Nanobody mutations against a DUF6197 family protein

Target, a DUF6197 family protein from Mycolicibacterium phlei: MTMQIPSALQVLEAASEILSDPARWHQGNYYSDDGEAYCSIGAIKKACRDMGCPAYWRTHADDLLREVLMEMYPDLDVPDVDHVSIAAWNDAPERLHEEVVAVFEKARALAAERGM

Starting nanobody, numbered sequentially along the chain: QVQLVESGGGLVQAGGSLRLSCAASGRLFDADAMGWFRQAQGKEREFVATIRFSRGRTYYTNSVKGRFTISRDDATNTVYLQMNSLKPEDTAIYYCAAREDGDGPDYDDEGKYDYWGQGTQVTVSS

This is the structural model for those sequences.
Amino acid sequence: MTMQIPSALQVLEAASEILSDPARWHQGNYYSDDGEAYCSIGAIKKACRDMGCPAYWRTHADDLLREVLMEMYPDLDVPDVDHVSIAAWNDAPERLHEEVVAVFEKARALAAERGM
Amino acid sequence: QVQLVESGGGLVQAGGSLRLSCAASGRLFDADAMGWFRQAQGKEREFVATIRFSRGRTYYTNSVKGRFTISRDDATNTVYLQMNSLKPEDTAIYYCAAREDGDGPDYDDEGKYDYWGQGTQVTVSS
């Protein structure tokens, strides 16, 4: 059976829906201990699993979010040239839930613009 | 129920080559990265190489750069370590490892790897 690959836009829409409630946003592990809250990369992984695609990297949703982070947070520490850590950004002690909502909104817009 | 199964170890003369394989099993495998660590007798286990599944980025310890190549078969969740120009110093037990939370910069921190194989012996004779 061939695994269906959801679009980056579909994934980002689902992850944004998960994270729209601040009670469902988590800092630390990808998932809270009770499984009810998610960090930003955890929400992407959760959305992909719910759509039957555990290989979230095939959707490129995470790539679009990393691109948005580089644009909106140009002072991020980038240890590799092309790898911005979503987890490190999410877990910064100064991170606000409204910032998470904003980056996902922009990532969705980028996905729509590129037909992704 | 993720299992890592290594193969390809053995005895080889210096200058020779070996290819290690690591097959990951499980219906929903959420790994961010898979890699290789090695432990020589009497030494601490050390990082060798890892590949991040997102964009296929690869990382190597300095002593193996240019000699070892890590690669992944996307269709089968199998990771390979091609080891060329082997030296006696490469003699070790090689462990395959996988991690679920691999988005951070700590790609070489063995404490961040969640799943480990049983190890395969590589012996390089002079």

All structures and effects below were computational predictions, and none was confirmed by experiment.

1. L28I with D108P underperformed the starting design in silico by a wide margin. In the binder, Leu28 of CDR1 had rested against target Pro54, while Asp108 of CDR3 had no stable partner. The variant could not be placed reliably on the target, so its contacts offered no explanation.

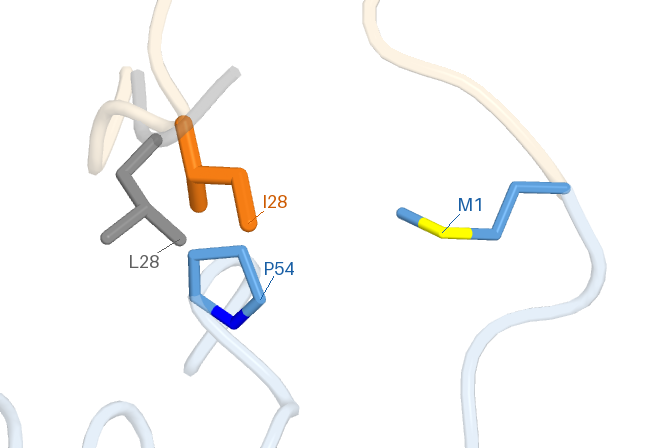
L28I beside target Met1 and Pro54, with the old side chain gray, the new one orange and target residues blue. Dashes in these pictures mark polar contacts in a single prediction; only those that persist from model to model count as bonds in the text.

2. D101K had a strongly negative predicted effect. Asp101 in CDR3 had lain against target Tyr30, and with lysine no dependable binding mode emerged. This single mutation suggested that the site tolerated a long, positive side chain poorly in place of a short acid.

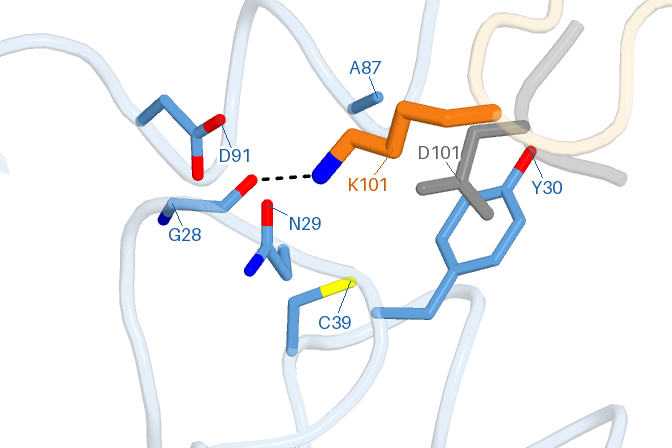
D101K with nearby target residues, including Asn29, Tyr30 and Asp91.

3. With L28W, F29L and R55Y, the modelled interface deteriorated sharply. Binder Leu28 and, marginally, Phe29 had touched target Pro54, and Arg55 in CDR2 had met target Asp63. The new complex was too uncertain to implicate any one mutation, and the starting design remained the running best.

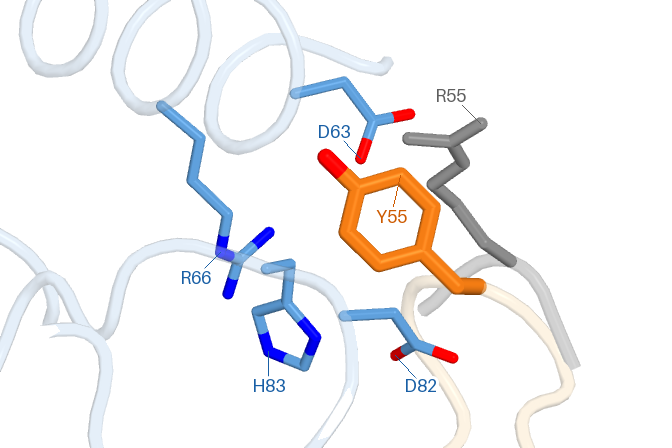
R55Y near target Asp63, Arg66, Asp82 and His83.

4. R55G outperformed the running best in silico and was carried forward. Glycine gave up the contact with target Asp63. Binder Arg52 also lost its salt bridge to target Asp80, and binder Pro105 left target Pro79. These losses did not explain the gain, although a glycine may have let this part of CDR2 bend more easily.

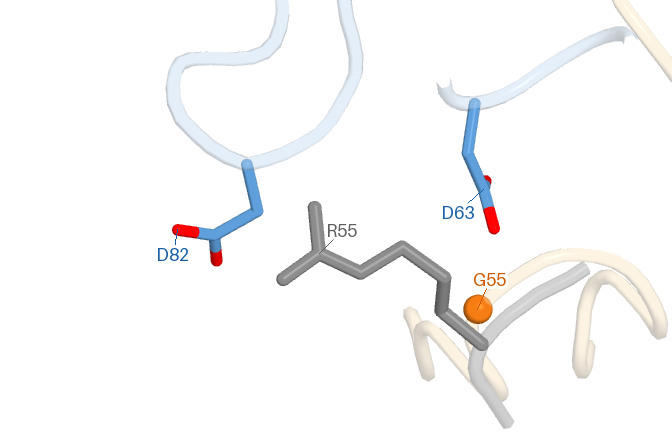
R55G with target Asp63 and Asp82.

5. The predicted effect of L28I, A31T and G104N was positive, and all three were kept. The mutated residues did little directly: Ile28 had no lasting contact, Thr31 grazed target Trp57, and Asn104 grazed target Ser85. Nearby, however, binder Phe29 settled against target Met3, Ala55 and Trp57. Covering this largely nonpolar patch may have outweighed the contacts lost with target Asp80 and His83.

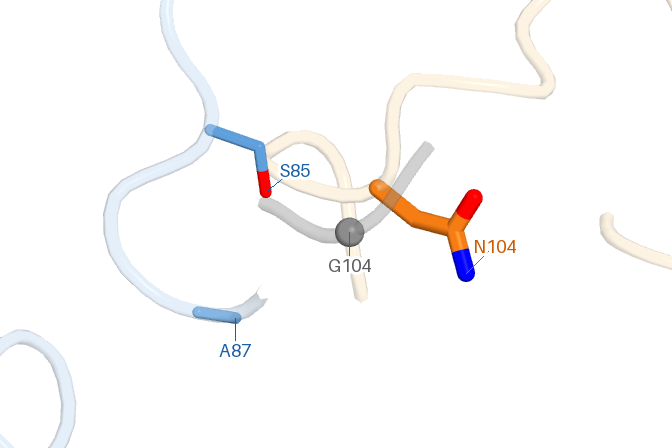
G104N next to target Ser85 and Ala87.

6. R52S, F53W and D103Y left the modelled interface about level with the running best and were not adopted. Ser52 lost arginine's hydrogen bond to target His83 but also its like-charge approach to target Arg66, while binder Trp53 kept the contact with target Trp57. Binder Asp103 had formed a salt bridge with target Arg66 and hydrogen bonds along target Ser85 to Ala87. In a shifted pose, Tyr103 instead lay against a patch including target Tyr30 and Cys39 and hydrogen-bonded to target Asp91. Binder Asp32 lost target Tyr56 and Trp57, so gains and losses may have cancelled.

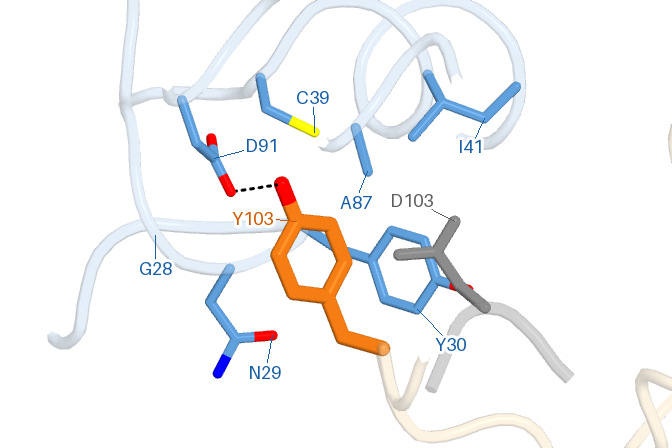
D103Y near target Tyr30, Cys39, Ala87 and Asp91, with the old binder laid onto the new pose.

7. D32N with S54T underperformed heavily in silico and was discarded. Binder Asp32 had hydrogen-bonded to target Tyr56, and binder Ser54 to target Asp62 and Asp63, with both touching target Trp57. The variant had no trustworthy pose. Removing a charge or adding a methyl group may have disturbed this closely fitted region, but the two were not separated.

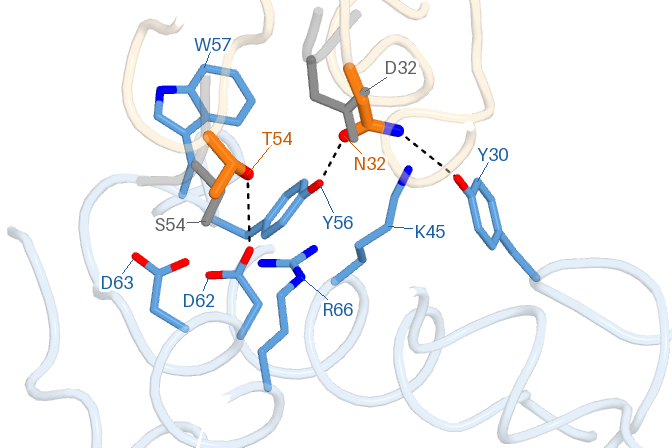
S54T and D32N among target residues including Lys45, Tyr56, Trp57, Asp62 and Asp63.

8. The modelled interface improved with E100S and D108P, which both joined the running best. In CDR3, Ser100 only skimmed target Tyr30 and Lys45, as glutamate had, and position 108 still had no regular partner. Binder Ser54 gained a hydrogen bond to target Arg66, while binder Asp101 lost one to target Tyr30. The benefit was perhaps indirect, through loop shape or reduced negative charge. Both mutations from step 1 were now present, which suggested that their effect depended on the surrounding sequence.

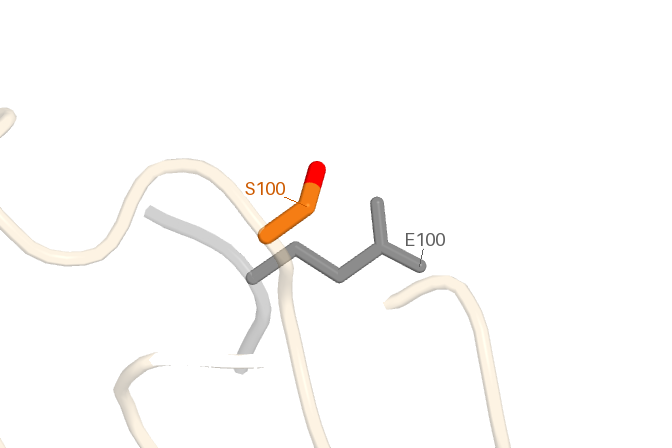
E100S, with no target residue close enough to be drawn.

9. R57S and D101Y had a large negative predicted effect and were dropped. Arg57 in CDR2 had leaned on target Asp82 and His83 and hydrogen-bonded to the latter, whereas Ser57 made just a hydrogen bond to Asp82. Binder Tyr101 reached target Asn29, Tyr30, Ala87 and Asp91, but CDR1 lost contacts with target Met3, Arg49 and Trp57. The tyrosine's wider reach did not rescue the pair.

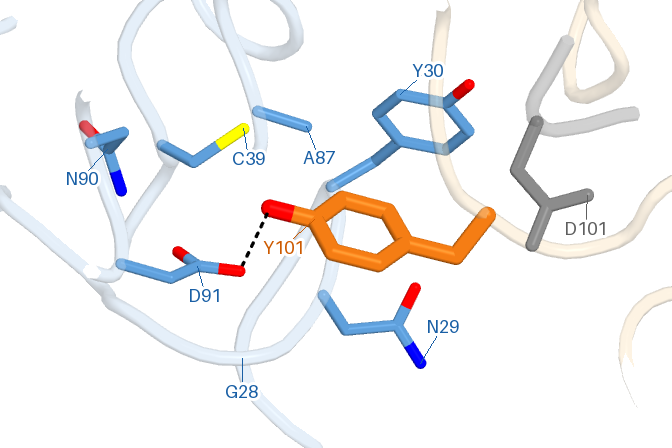
D101Y with target residues including Asn29, Tyr30, Ala87 and Asp91.

10. After T31V, N104Y and P105Y, the modelled interface deteriorated severely, and the running best stood. Binder Thr31 and Asn104 had made only glancing contacts, and Pro105 had sat against target Ala88. No reliable complex was obtained. Two large rings may have crowded CDR3, or the loop may have needed proline's rigidity.

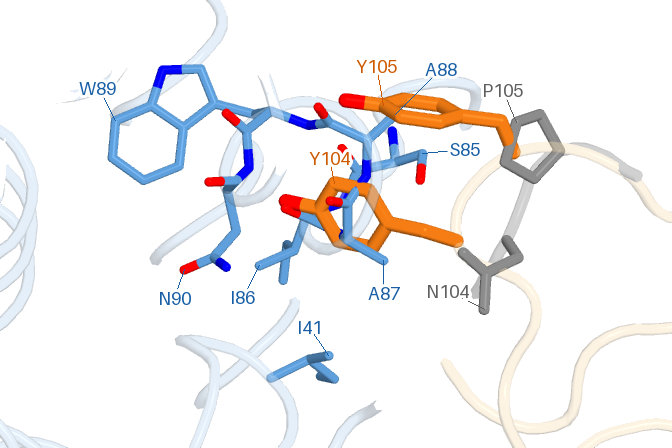
N104Y and P105Y near target Ile41 and Ser85 to Asn90, with the variant laid onto the earlier design's pose.

11. R52I, F53W and Y59W underperformed in silico and were not kept. In CDR2, Ile52 and Trp59 both met target His83, and Trp53 stayed against target Trp57. Isoleucine removed the like charge near target Arg66 but gave up arginine's hydrogen bond to the backbone of target Asp82. Other contacts were both gained and lost, leaving the cause unclear.

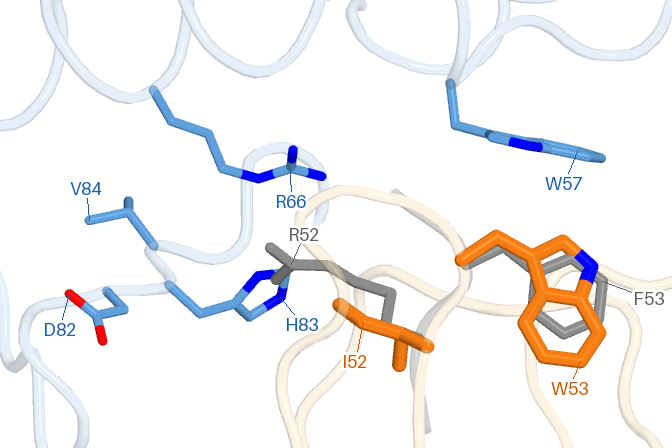
R52I and F53W with target Trp57, Arg66, Asp82, His83 and Val84.

12. For F29M, T31G and F53S, the predicted effect was strongly negative, and the set was discarded. Binder Phe29 had covered target Met3, Pro54, Ala55 and Trp57, and binder Phe53 had met the same tryptophan, which Thr31 only brushed. The variant's placement was uncertain, but removing two aromatic rings from that patch was a plausible cause.

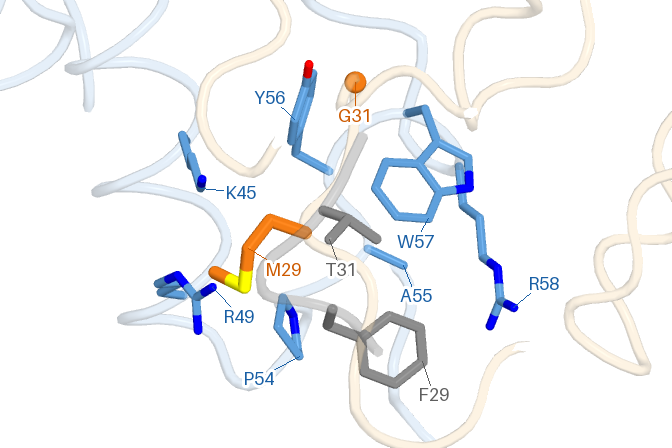
F29M and T31G near target Pro54 to Arg58, with the variant laid onto the earlier design's pose.

13. S54G, G55R and D114N outperformed the running best in silico and were carried forward. Gly54 gave up serine's hydrogen bonds to target Asp62, Asp63 and Arg66. The restored Arg55 lay against target Asp63 and formed a salt bridge with target Asp82, while binder position 114 still made no stable contact. Taken with step 4, this suggested that CDR2 benefited from a glycine at either 54 or 55, and that placing it at 54 let arginine reach the acidic residues.

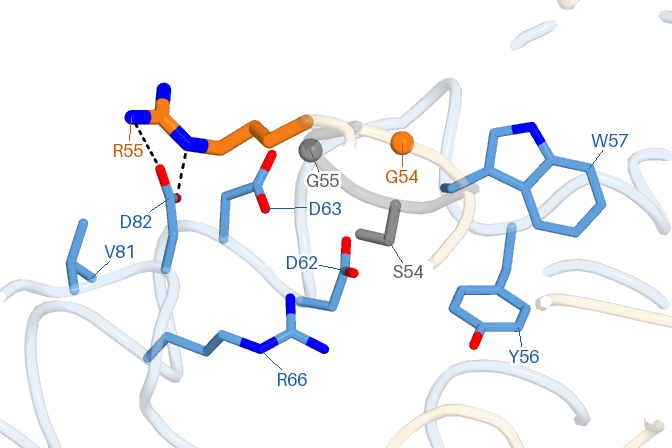
S54G and G55R with target residues including Trp57, Asp63, Arg66 and Asp82.

14. The modelled interface deteriorated greatly with F29W, D101K and G102S, and none was retained. Binder Phe29 had fitted the patch around target Trp57, and binder Asp101 and the Gly102 backbone had engaged target Tyr30. No convincing pose remained. D101K had been damaging alone in step 2, so the other two mutations could not be judged.

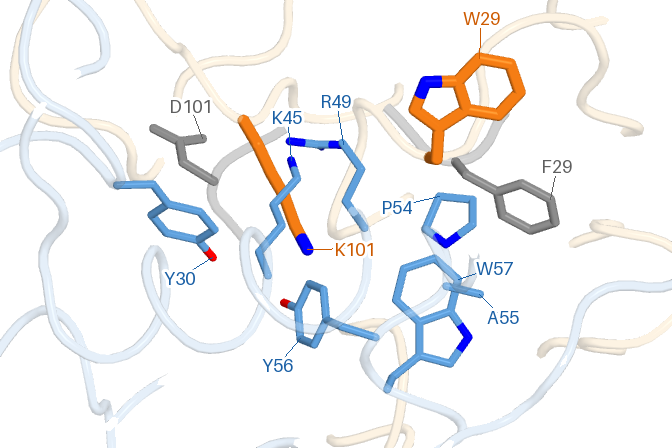
F29W and D101K near target Tyr30, Lys45, Pro54 and Trp57, with the variant laid onto the earlier design's pose.

15. R52V, F53S and R57Q underperformed by a large margin in silico and were set aside. The two binder arginines had hydrogen-bonded to target Asp82 and His83, and Phe53 had rested on target Trp57. The pose became indeterminate, perhaps because CDR2 lost polar and aromatic contacts at once.

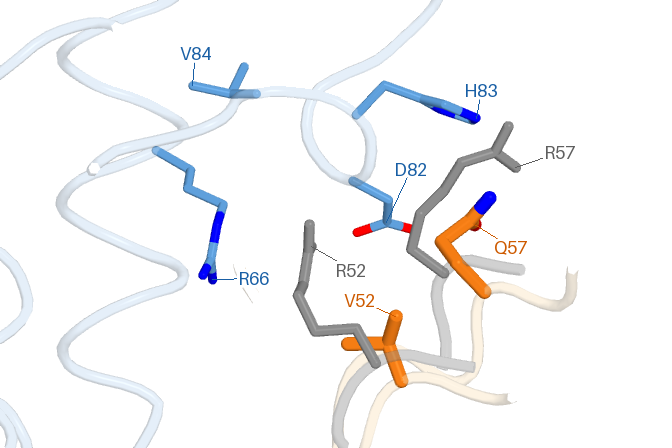
R57Q and R52V beside target Arg66, Asp82, His83 and Val84.

16. D103L had a strongly negative predicted effect, leaving the running best unchanged. Binder Asp103 had paired with target Arg66 and hydrogen-bonded to the backbone of target Ile86 and Ala87. These two residues begin a helix, where exposed backbone amides suit a carboxylate. Leucine's side chain could make neither interaction, and the variant found no credible pose. The tyrosine in step 6 may have been tolerated because it found another polar partner.

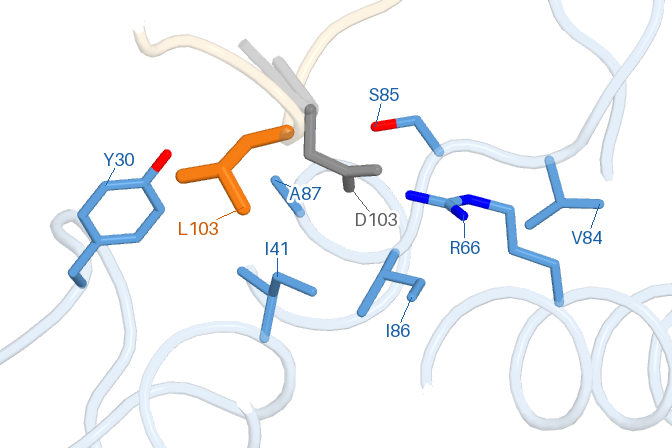
D103L with target residues including Tyr30, Arg66, Ser85, Ile86 and Ala87.

The best design overall came from step 13 and far outperformed the start in silico, with a confidently modelled interface. It carried L28I, A31T, S54G, E100S, G104N, D108P and D114N, with position 55 back at arginine.

Final nanobody: QVQLVESGGGLVQAGGSLRLSCAASGRIFDTDAMGWFRQAQGKEREFVATIRFGRGRTYYTNSVKGRFTISRDDATNTVYLQMNSLKPEDTAIYYCAARSDGDNPDYPDEGKYNYWGQGTQVTVSS

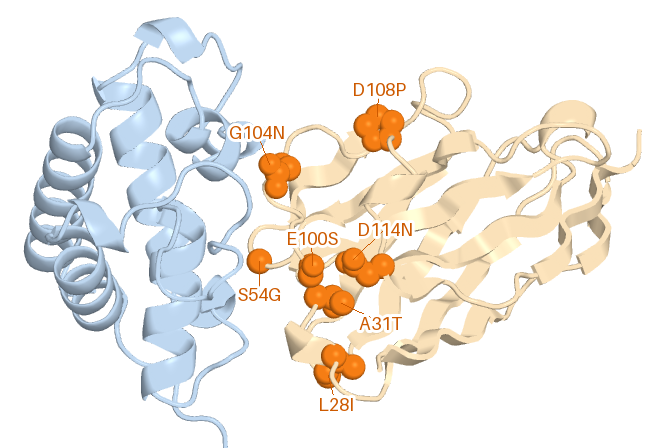
The whole final complex, with the target pale blue, the binder pale orange and side chains that differ from the start as orange spheres.

The predictions favored a binder that engaged three target regions. Around target Trp57, they favored aromatic rings at binder Phe29 and Phe53, supported by Asp32 hydrogen-bonding to target Tyr30 and Tyr56 and by framework Asp74 pairing with target Arg58. Toward target Asp63, Asp82 and His83, they favored binder arginines at 52, 55 and 57, with a glycine at 54. In CDR3, they favored Asp101 and Gly102 against target Tyr30, and Asp103 between target Arg66 and the helix beginning at Ile86.

The clearest things to avoid in the binder were lysine at 101 and leucine at 103, each tested alone. Combinations that removed the aromatic rings, replaced Arg57, put tyrosines at 104 and 105, or paired D32N with S54T were also disfavored, though individual contributions were unresolved. The predicted gains came from mutating residues around the main contacts while leaving the key aromatic and acidic side chains in place.